# Designing a minibinder for a Lactococcus ArsC/Spx/MgsR family protein

The target is an ArsC/Spx/MgsR family protein from Lactococcus, or possibly one domain of it, and the starting design is a 69-residue minibinder.

Target sequence: MITIYYNKSDASSKRVLKWMDIHQVAYESYSIKKISKEDLVKILSLTDKGIKEILKQKKCSSQNQVKIEKLYGMNMDEALSYITFHPELLCTPIIFSDNKILVGYNEVEIRQFIPRRFRKRYF

Starting design: MIKPAEIRTPEQLYLYQKQALRILLRRSSDPEERKLIKEFLASVERSEQGYWNNEVNGQMMKFIRENLQ

Structure prediction before any mutation:
């Protein structure tokens, strides 16, 4: 199952949802404000660089930078709980499945979510 | 063994990491690789005690994905 955490005001989020619909890719979508700790653990398990891949790292407010610095001092349970109360710290959209993740819109990388039977069947 | 698709809690993640790393340690005959795997296992134990290192966790998961498949 493909899960998408989005922000309605975010152009990249709109692009991803539209792309999925056009390509008839099945997905569940939720506002980033509804992100669960369980999904954050799963997301973290899919990243190569850890939580850095999903956090706003540049051109965020100085208040958000202070919050992000505090996160790096927390244990995993504390950090993920903190994020559920501060979803504004997350990049959007976050697209993931059992074994794949993409943060943001990427025209090339989003194609990894097309099921194998639609990319050329097993004929 | 817990599968990646089943990971939903920190405890499940730590269990997966330990199980995967123990398999890779058993398969490995390279002393430098074995040292790296033992360091990753120690990092999981520290994380369970509240000393989580986010960057090491990411490096560990990348290593597991690249080598367990």
């Amino acid at each position: 199952m493909i899960t998408i955490y989005y922000n309605k005001s975010d152009a990249s989020s709109k692009r991803v949802l539209k792309w999925m619909d056009i390509h008839q890719v099945a997905y569940e979508s939720y506002s980033i404000k509804k992100i669960s700790k369980e999904d954050l653990v799963k997301i973290l398990s899919l990243t190569d660089k850890g939580i850095k891949e999903i956090l706003k790292q540049k051109k965020c407010s100085s208040q958000n930078q202070v919050k992000i610095e505090k996160l790096y001092g927390m244990n995993m349970d504390e950090a993920l709980s903190y994020i559920t109360f501060h979803p504004e710290l997350l990049c959007t959209p976050i697209i993931f499945s059992d074994n794949k993740i993409l943060v943001g819109y990427n025209e090339v990388e989003i194609r990894q979510f097309i099921p194998r039977r639609f990319r050329k069947r097993y004929f | 063994m817990i599968k990646p698709a089943e990971i939903r809690t920190p405890e499940q993640l730590y269990l997966y990491q330990k199980q995967a790393l123990r398999i890779l340690l058993r398969r490995s005959s390279d002393p430098e690789e074995r040292k790296l795997i033992k360091e990753f296992l120690a990092s999981v134990e520290r994380s369970e005690q509240g000393y989580w290192n986010n960057e090491v966790n990411g490096q560990m998961m990348k290593f597991i994905r690249e080598n367990l498949q």

The binder's opening loop lies against target Glu38, Lys42, Ser45 and Asp98. Pro10, Leu13 and Tyr14 in its first helix gather around target Met76, as does Trp52 from a later loop. Its third helix, bearing Asn54, Met61, Lys62 and Arg65, follows the target from Ser45 to Ile51.

Every structure and every shift in binding described here is computed, not measured. Each candidate is made from and compared with the baseline, the best design so far. Changes are always in the binder.

## The third helix and the opening loop

What does serine in place of Arg65 do?

Result: Predicted affinity falls sharply. In the third helix, arginine hydrogen-bonds to the backbone of target Ser45 and Thr47, rests against Leu46 and forms a salt bridge with Asp48. Serine is short and uncharged, so it probably cannot do this work. The candidate has no reliably modelled pose, leaving its contacts unknown.

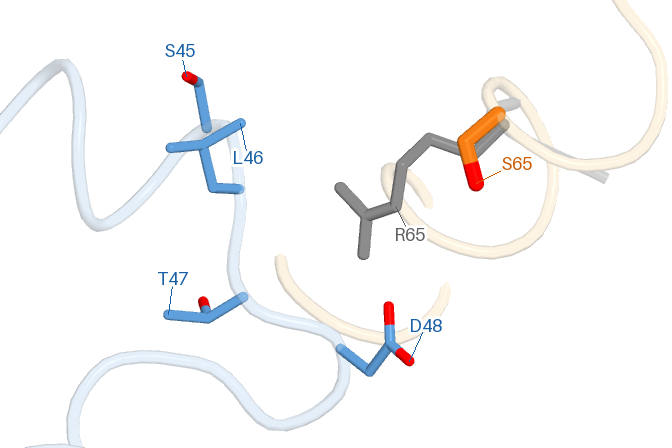
Serine in place of Arg65 near target Ser45, Leu46, Thr47 and Asp48, with the old side chain gray, the new one orange and target residues blue. Throughout, dashed lines are the polar contacts of just the one model drawn; the text goes by what most predictions agree on, which may be fewer bonds.

How does the opening loop fare with glutamate in place of Ala5 and phenylalanine in place of Ile7?

Result: Computed binding goes down. Phenylalanine keeps isoleucine's contact with target Ser45 and adds Val41. Glutamate, like alanine, lies against target Asp98, but now brings like charges together. Repulsion may be the cost, though neither change is tested alone.

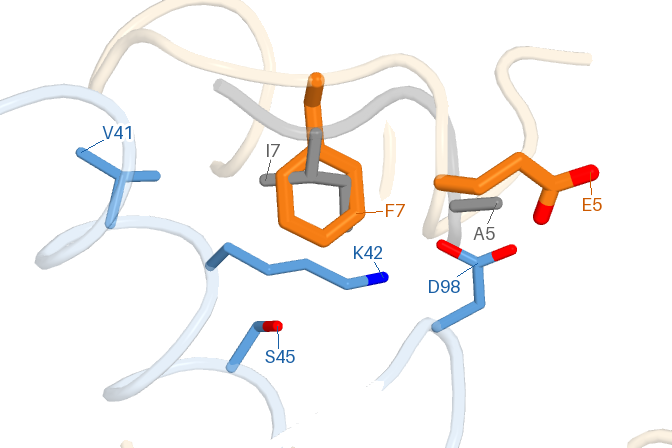
Phenylalanine in place of Ile7 and glutamate in place of Ala5, with target Val41, Lys42, Ser45 and Asp98.

What about valine in place of Ala5 and methionine in place of Lys62?

Result: This candidate is a poorer predicted binder. Valine loses hold of target Asp98, and binder Pro4 loses its backbone hydrogen bond to target Lys42. Methionine still meets target Asp48 from the third helix, but lacks lysine's complementary charge. Either change could be responsible.

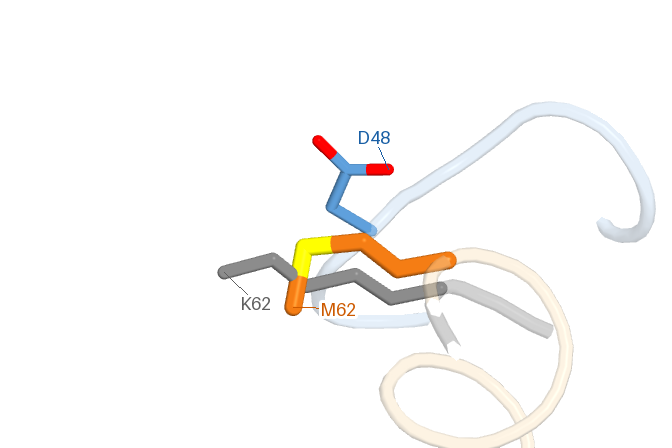
Methionine in place of Lys62, beside target Asp48.

What follows from aspartate in place of Asn54, in the third helix?

Result: Predicted affinity rises. Aspartate keeps asparagine's contacts with target Gly50 and Ile51, and its hydrogen bonding extends from the backbone of Ile51 to that of Lys52. Binder Trp52 also gains contact with target Ala79. A carboxylate accepts hydrogen bonds well from backbone NH groups, which plausibly explains the gain. Asp54 joins the baseline.

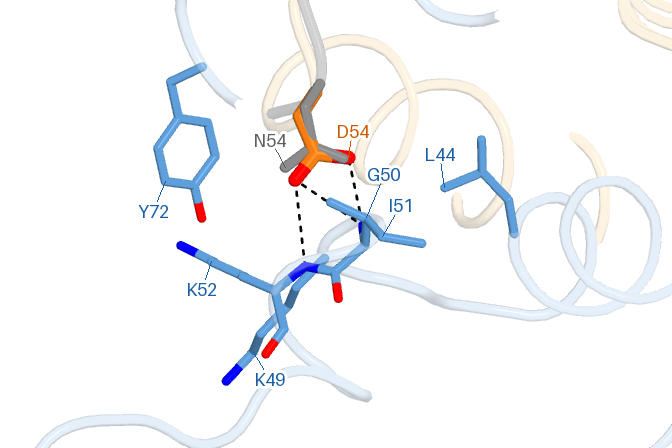
Aspartate in place of Asn54, among target Leu44, Lys49, Gly50, Ile51, Lys52 and Tyr72.

## The Met76 patch and the Asp48 loop

How does the first helix respond to methionine in place of Leu13 and proline in place of Tyr14?

Result: The pair is predicted to diminish binding greatly. Methionine retains leucine's contacts with target Ser45 and Met76 and adds Leu44. Proline gives up tyrosine's contact with Met76, and the bond from binder Pro4 to target Lys42 disappears. Proline tends to disrupt helices, making it the likelier, though unproven, cause.

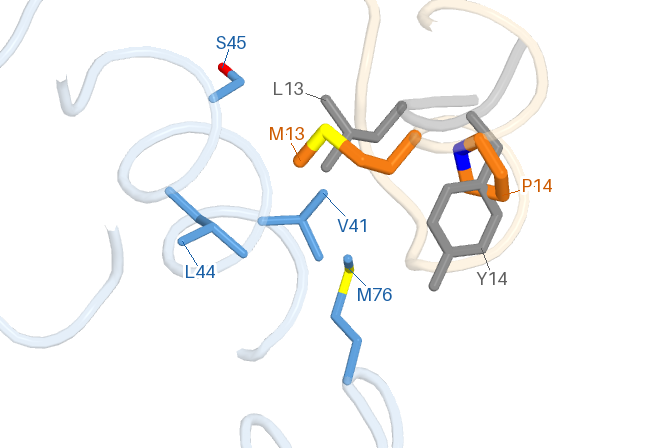
Methionine in place of Leu13 and proline in place of Tyr14, with target Val41, Leu44, Ser45 and Met76.

What happens with aspartate in place of Ser43 and arginine in place of Gln59?

Result: Computed binding goes up. Position 43, in the second helix, stays clear of the target. Arg59, in the third, keeps glutamine's backbone-to-backbone hydrogen bond with target Asp48, while binder Arg8 gains contact with target Lys42. Extra positive charge near Asp48 may help, but the contacts do not settle the cause. Both changes are carried forward.

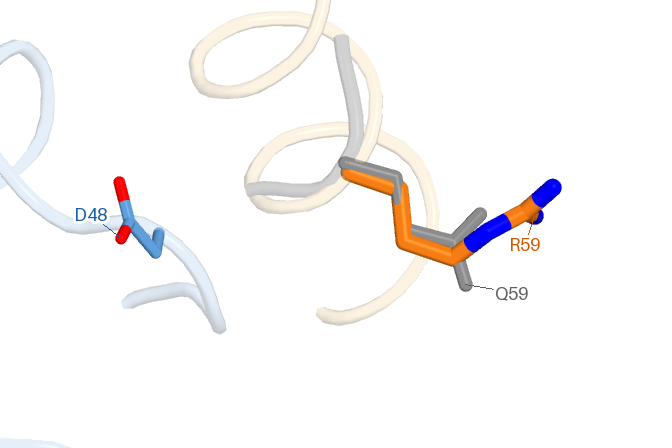
Arginine in place of Gln59, beside target Asp48.

What is the effect of histidine in place of Arg8 and valine in place of Trp52?

Result: Predicted affinity falls steeply. Arginine lies against target Glu38 and the like-charged Lys42, whereas histidine only grazes Glu38 and Val41. Tryptophan spans target Leu44, Asn75, Met76 and Ala79, of which valine reaches just Met76. Binder Ile7 also leaves target Ser45. Both loop positions lose coverage, so either may contribute.

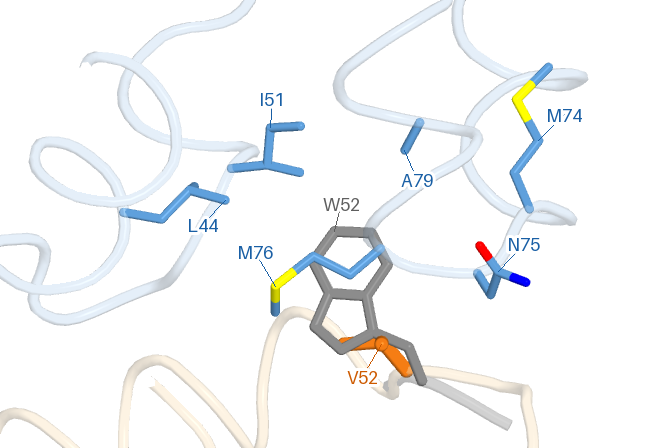
Valine in place of Trp52, with target Leu44, Ile51, Met74, Asn75, Met76 and Ala79.

How do tyrosine in place of Arg8 and phenylalanine in place of Arg65 fare?

Result: The candidate is a much poorer predicted binder. Tyrosine keeps target Glu38 but not Lys42. Phenylalanine sits against target Leu46, Thr47 and Asp48, yet cannot make arginine's salt bridge or its hydrogen bonds to the backbone from Ser45 to Thr47. Binder Arg59 also loses its bond to Asp48. Bulk seems a poor substitute for polar contacts, though the change at position 8 may share the blame.

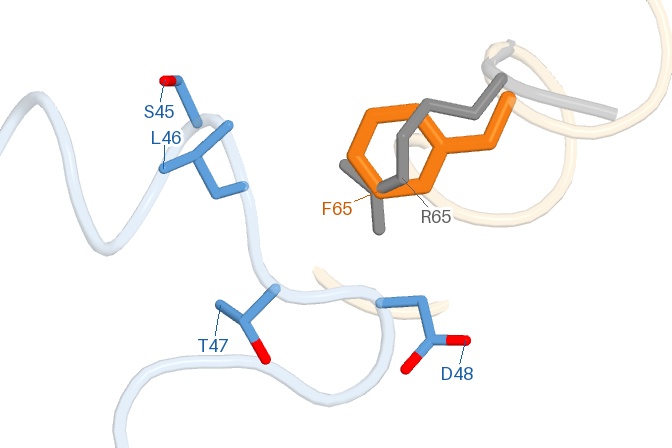
Phenylalanine in place of Arg65, with target Ser45, Leu46, Thr47 and Asp48.

What comes of glutamine in place of the binder's Gly50 and tyrosine in place of Lys62?

Result: The pair is computed to be strongly unfavorable. Glutamine brushes target Asn75 as glycine does, tyrosine still meets target Asp48, and binder Pro10 gains target Asp77. These contacts do not explain the drop. Losing a flexible loop glycine, or the positive charge beside Asp48, might.

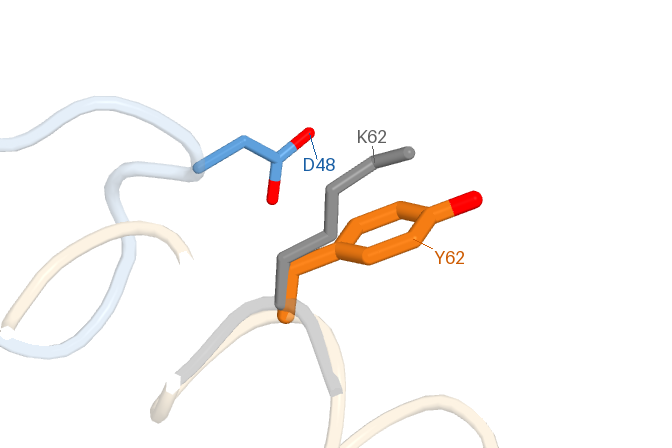
Tyrosine in place of Lys62, beside target Asp48.

What about asparagine in place of Arg8, together with valine in place of Trp52?

Result: Computed binding goes down. Asparagine holds target Glu38 but not Lys42, and valine holds Asn75 and Met76 but not Leu44 or Ala79. Binder Pro4 and Ile7 lose their links to target Lys42 and Ser45. Valine may be too small for this patch, but it is never tested with Arg8 intact.

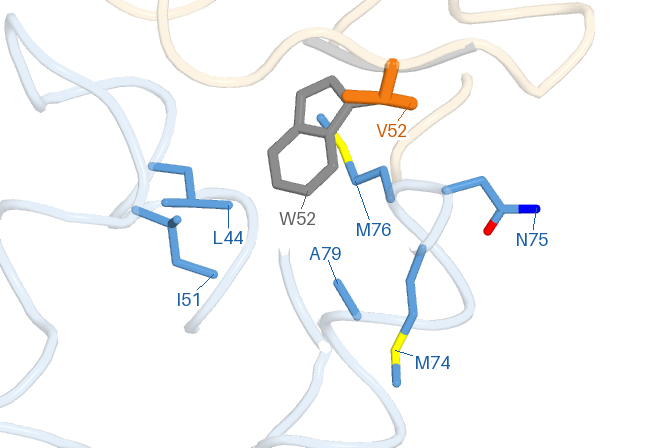
Valine in place of Trp52, near target Leu44, Ile51, Met74, Asn75, Met76 and Ala79.

What do valine in place of Ile7 and phenylalanine in place of Trp52 do?

Result: Predicted affinity is about the same, so the baseline stands. Val7 leaves target Ser45 and only skims Val41 and Lys42. Phenylalanine keeps target Asn75 and Met76 while losing Leu44 and Ala79. Binder Pro10 and Leu13 gain target Asp77 and Val41, respectively, perhaps offsetting those losses.

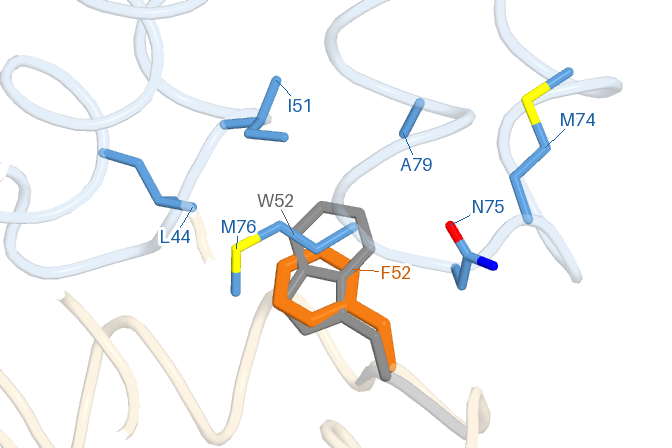
Phenylalanine in place of Trp52, with target Leu44, Ile51, Met74, Asn75, Met76 and Ala79.

## Around the binder's N-terminus

How do leucine in place of Pro4 and isoleucine in place of Leu13 fare?

Result: Computed binding holds roughly level, and neither is kept. Leu4 trades the backbone bond to target Lys42 for contact with Leu46. Ile13 stays on target Met76 and swaps Ser45 for Val41. Binder Pro10 gains target Asp77, while Trp52 loses target Leu44 and Arg59 its bond to Asp48. Gains and losses may cancel.

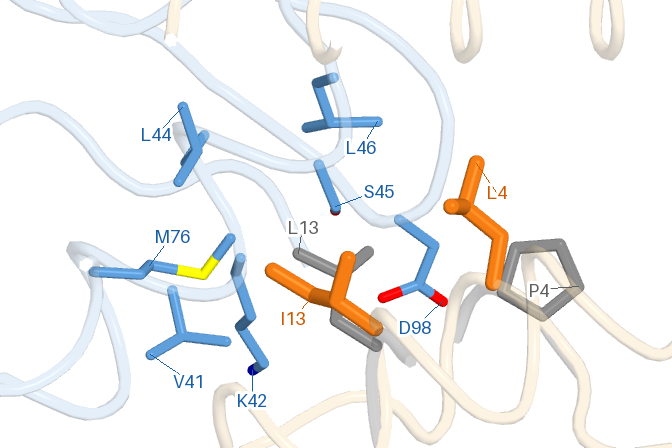
Isoleucine in place of Leu13 and leucine in place of Pro4, with target Val41, Lys42, Leu44, Ser45, Leu46, Met76 and Asp98.

What follows from alanine in place of Pro4 and arginine in place of Ala42?

Result: The candidate is an equally good predicted binder, or nearly so, and the baseline stays. Ala4 loses the backbone bond to target Lys42, and binder position 42, in the second helix, has no lasting target contact either way. That bond appears dispensable here.

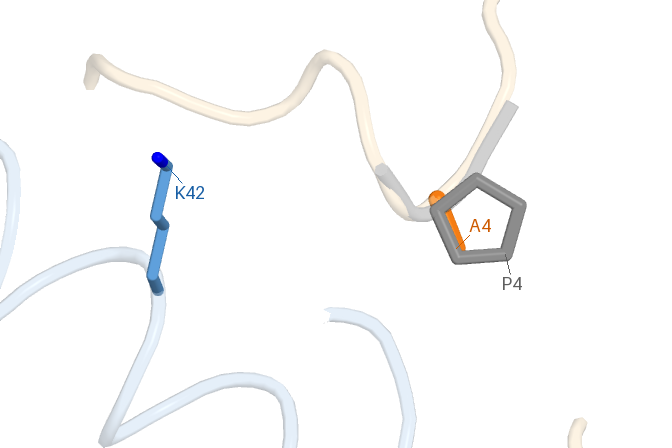
Alanine in place of Pro4, near target Lys42.

## Along the helices and their flanking loops

What does alanine in place of Gly58, in the third helix, do?

Result: This change is predicted to diminish binding. Glycine lightly touches the target loop from Thr47 to Gly50, while alanine presses on Lys49. Binder Ile7, Arg8 and Trp52 lose target Ser45, Lys42 and Ala79, respectively. The fit seems so close that even a methyl group shifts the binder.

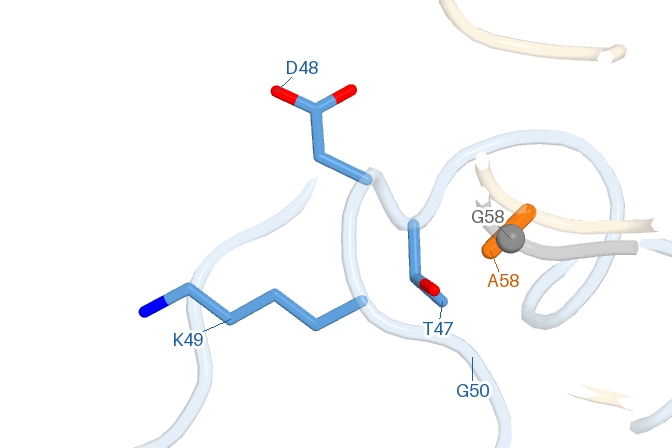
Alanine in place of Gly58, with target Thr47, Asp48, Lys49 and Gly50.

And tyrosine in place of Arg65?

Result: Predicted affinity falls a long way. Tyrosine hydrogen-bonds to the backbone of target Ser45, but loses the bonds to Leu46 and Thr47 and the salt bridge to Asp48. Binder Arg8 and Arg59 also lose their links to target Lys42 and Asp48. A hydroxyl apparently cannot replace arginine's charged, branching tip.

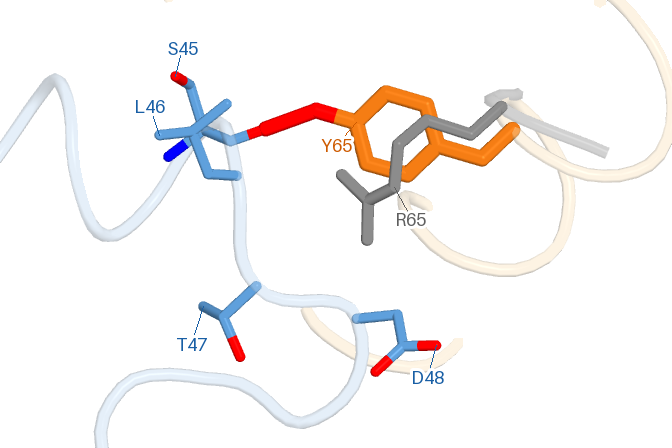
Tyrosine in place of Arg65, with target Ser45, Leu46, Thr47 and Asp48.

What happens with leucine in place of Pro10 and phenylalanine in place of Trp52?

Result: Computed binding hardly moves, and the baseline remains. In the first helix, Leu10 keeps target Val41 and Met76 and adds Asp77 and Leu80, but binder Leu13 and Tyr14 come off Met76. Phenylalanine holds target Leu44 and Met76, losing Asn75 and Ala79. The patch seems to accept several hydrophobic arrangements.

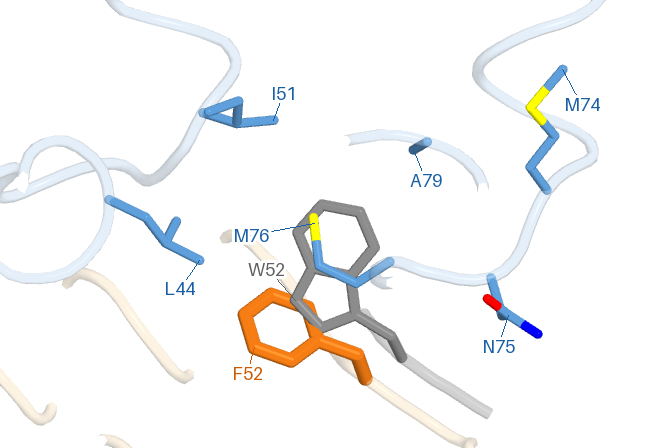
Phenylalanine in place of Trp52, near target Leu44, Ile51, Met74, Asn75, Met76 and Ala79.

What is the effect of leucine in place of Pro4 with threonine in place of Ser47?

Result: The pair is predicted to boost binding. Leu4 keeps the backbone bond to target Lys42. In the second helix, threonine just reaches target Met76, where serine makes no regular contact. Binder Ile7, Arg8 and Pro10 lose target Ser45, Lys42 and Met76, respectively, so the contacts offer no clear explanation, and neither change can be credited alone. Both are kept.

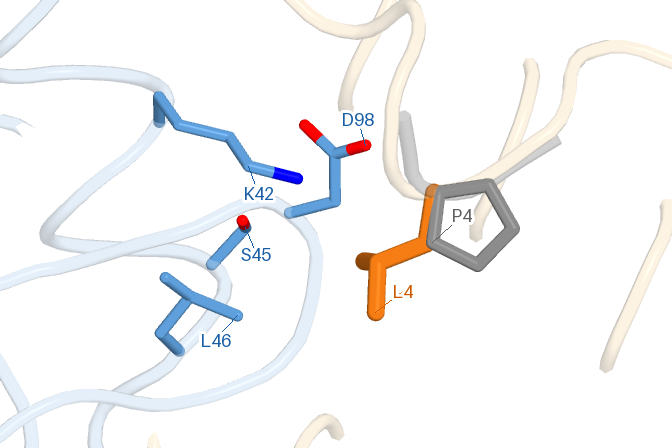
Leucine in place of Pro4, with target Lys42, Ser45, Leu46 and Asp98.

## The finished interface

The best design carries Leu4, Asp43, Thr47, Asp54 and Arg59. It is a far better predicted binder than the start, with a confidently modelled interface.

Final design: MIKLAEIRTPEQLYLYQKQALRILLRRSSDPEERKLIKEFLADVERTEQGYWNDEVNGRMMKFIRENLQ

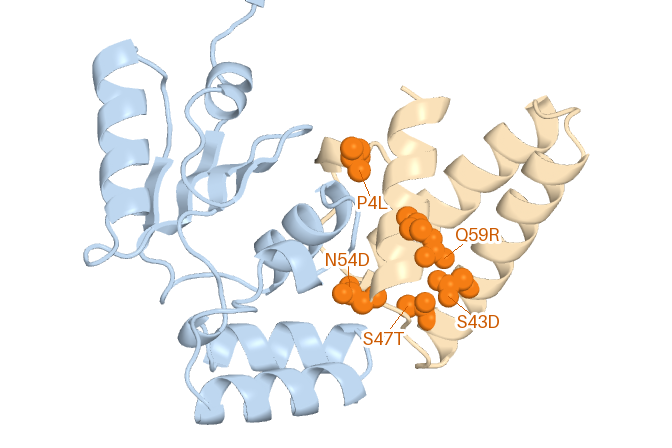
The whole final complex, with the target pale blue, the binder pale orange and side chains that differ from the start as orange spheres.

The predictions favor a polar grip on the target stretch from Ser45 to Lys52. They call for arginine at binder position 65 to engage the backbone and Asp48, aspartate at 54 to bond with the backbone of Ile51 and Lys52, and glycine at 58, where room appears scarce. Positive side chains at binder positions 59 and 62 also seem to suit Asp48, although that evidence comes from paired changes.

Around target Met76, the predictions favor hydrophobic cover from binder positions 13, 14 and 52, with position 10 against target Val41. An aromatic ring appears to suit 52, whether tryptophan or phenylalanine. Position 4 is tolerant, while the better-faring candidates all retain Ala5 and Arg8.

The clearest things to avoid are replacing Arg65 and enlarging Gly58. With less certainty, the predictions also discourage proline at 14, valine at 52, a neutral residue at 62 and an acidic side chain facing target Asp98.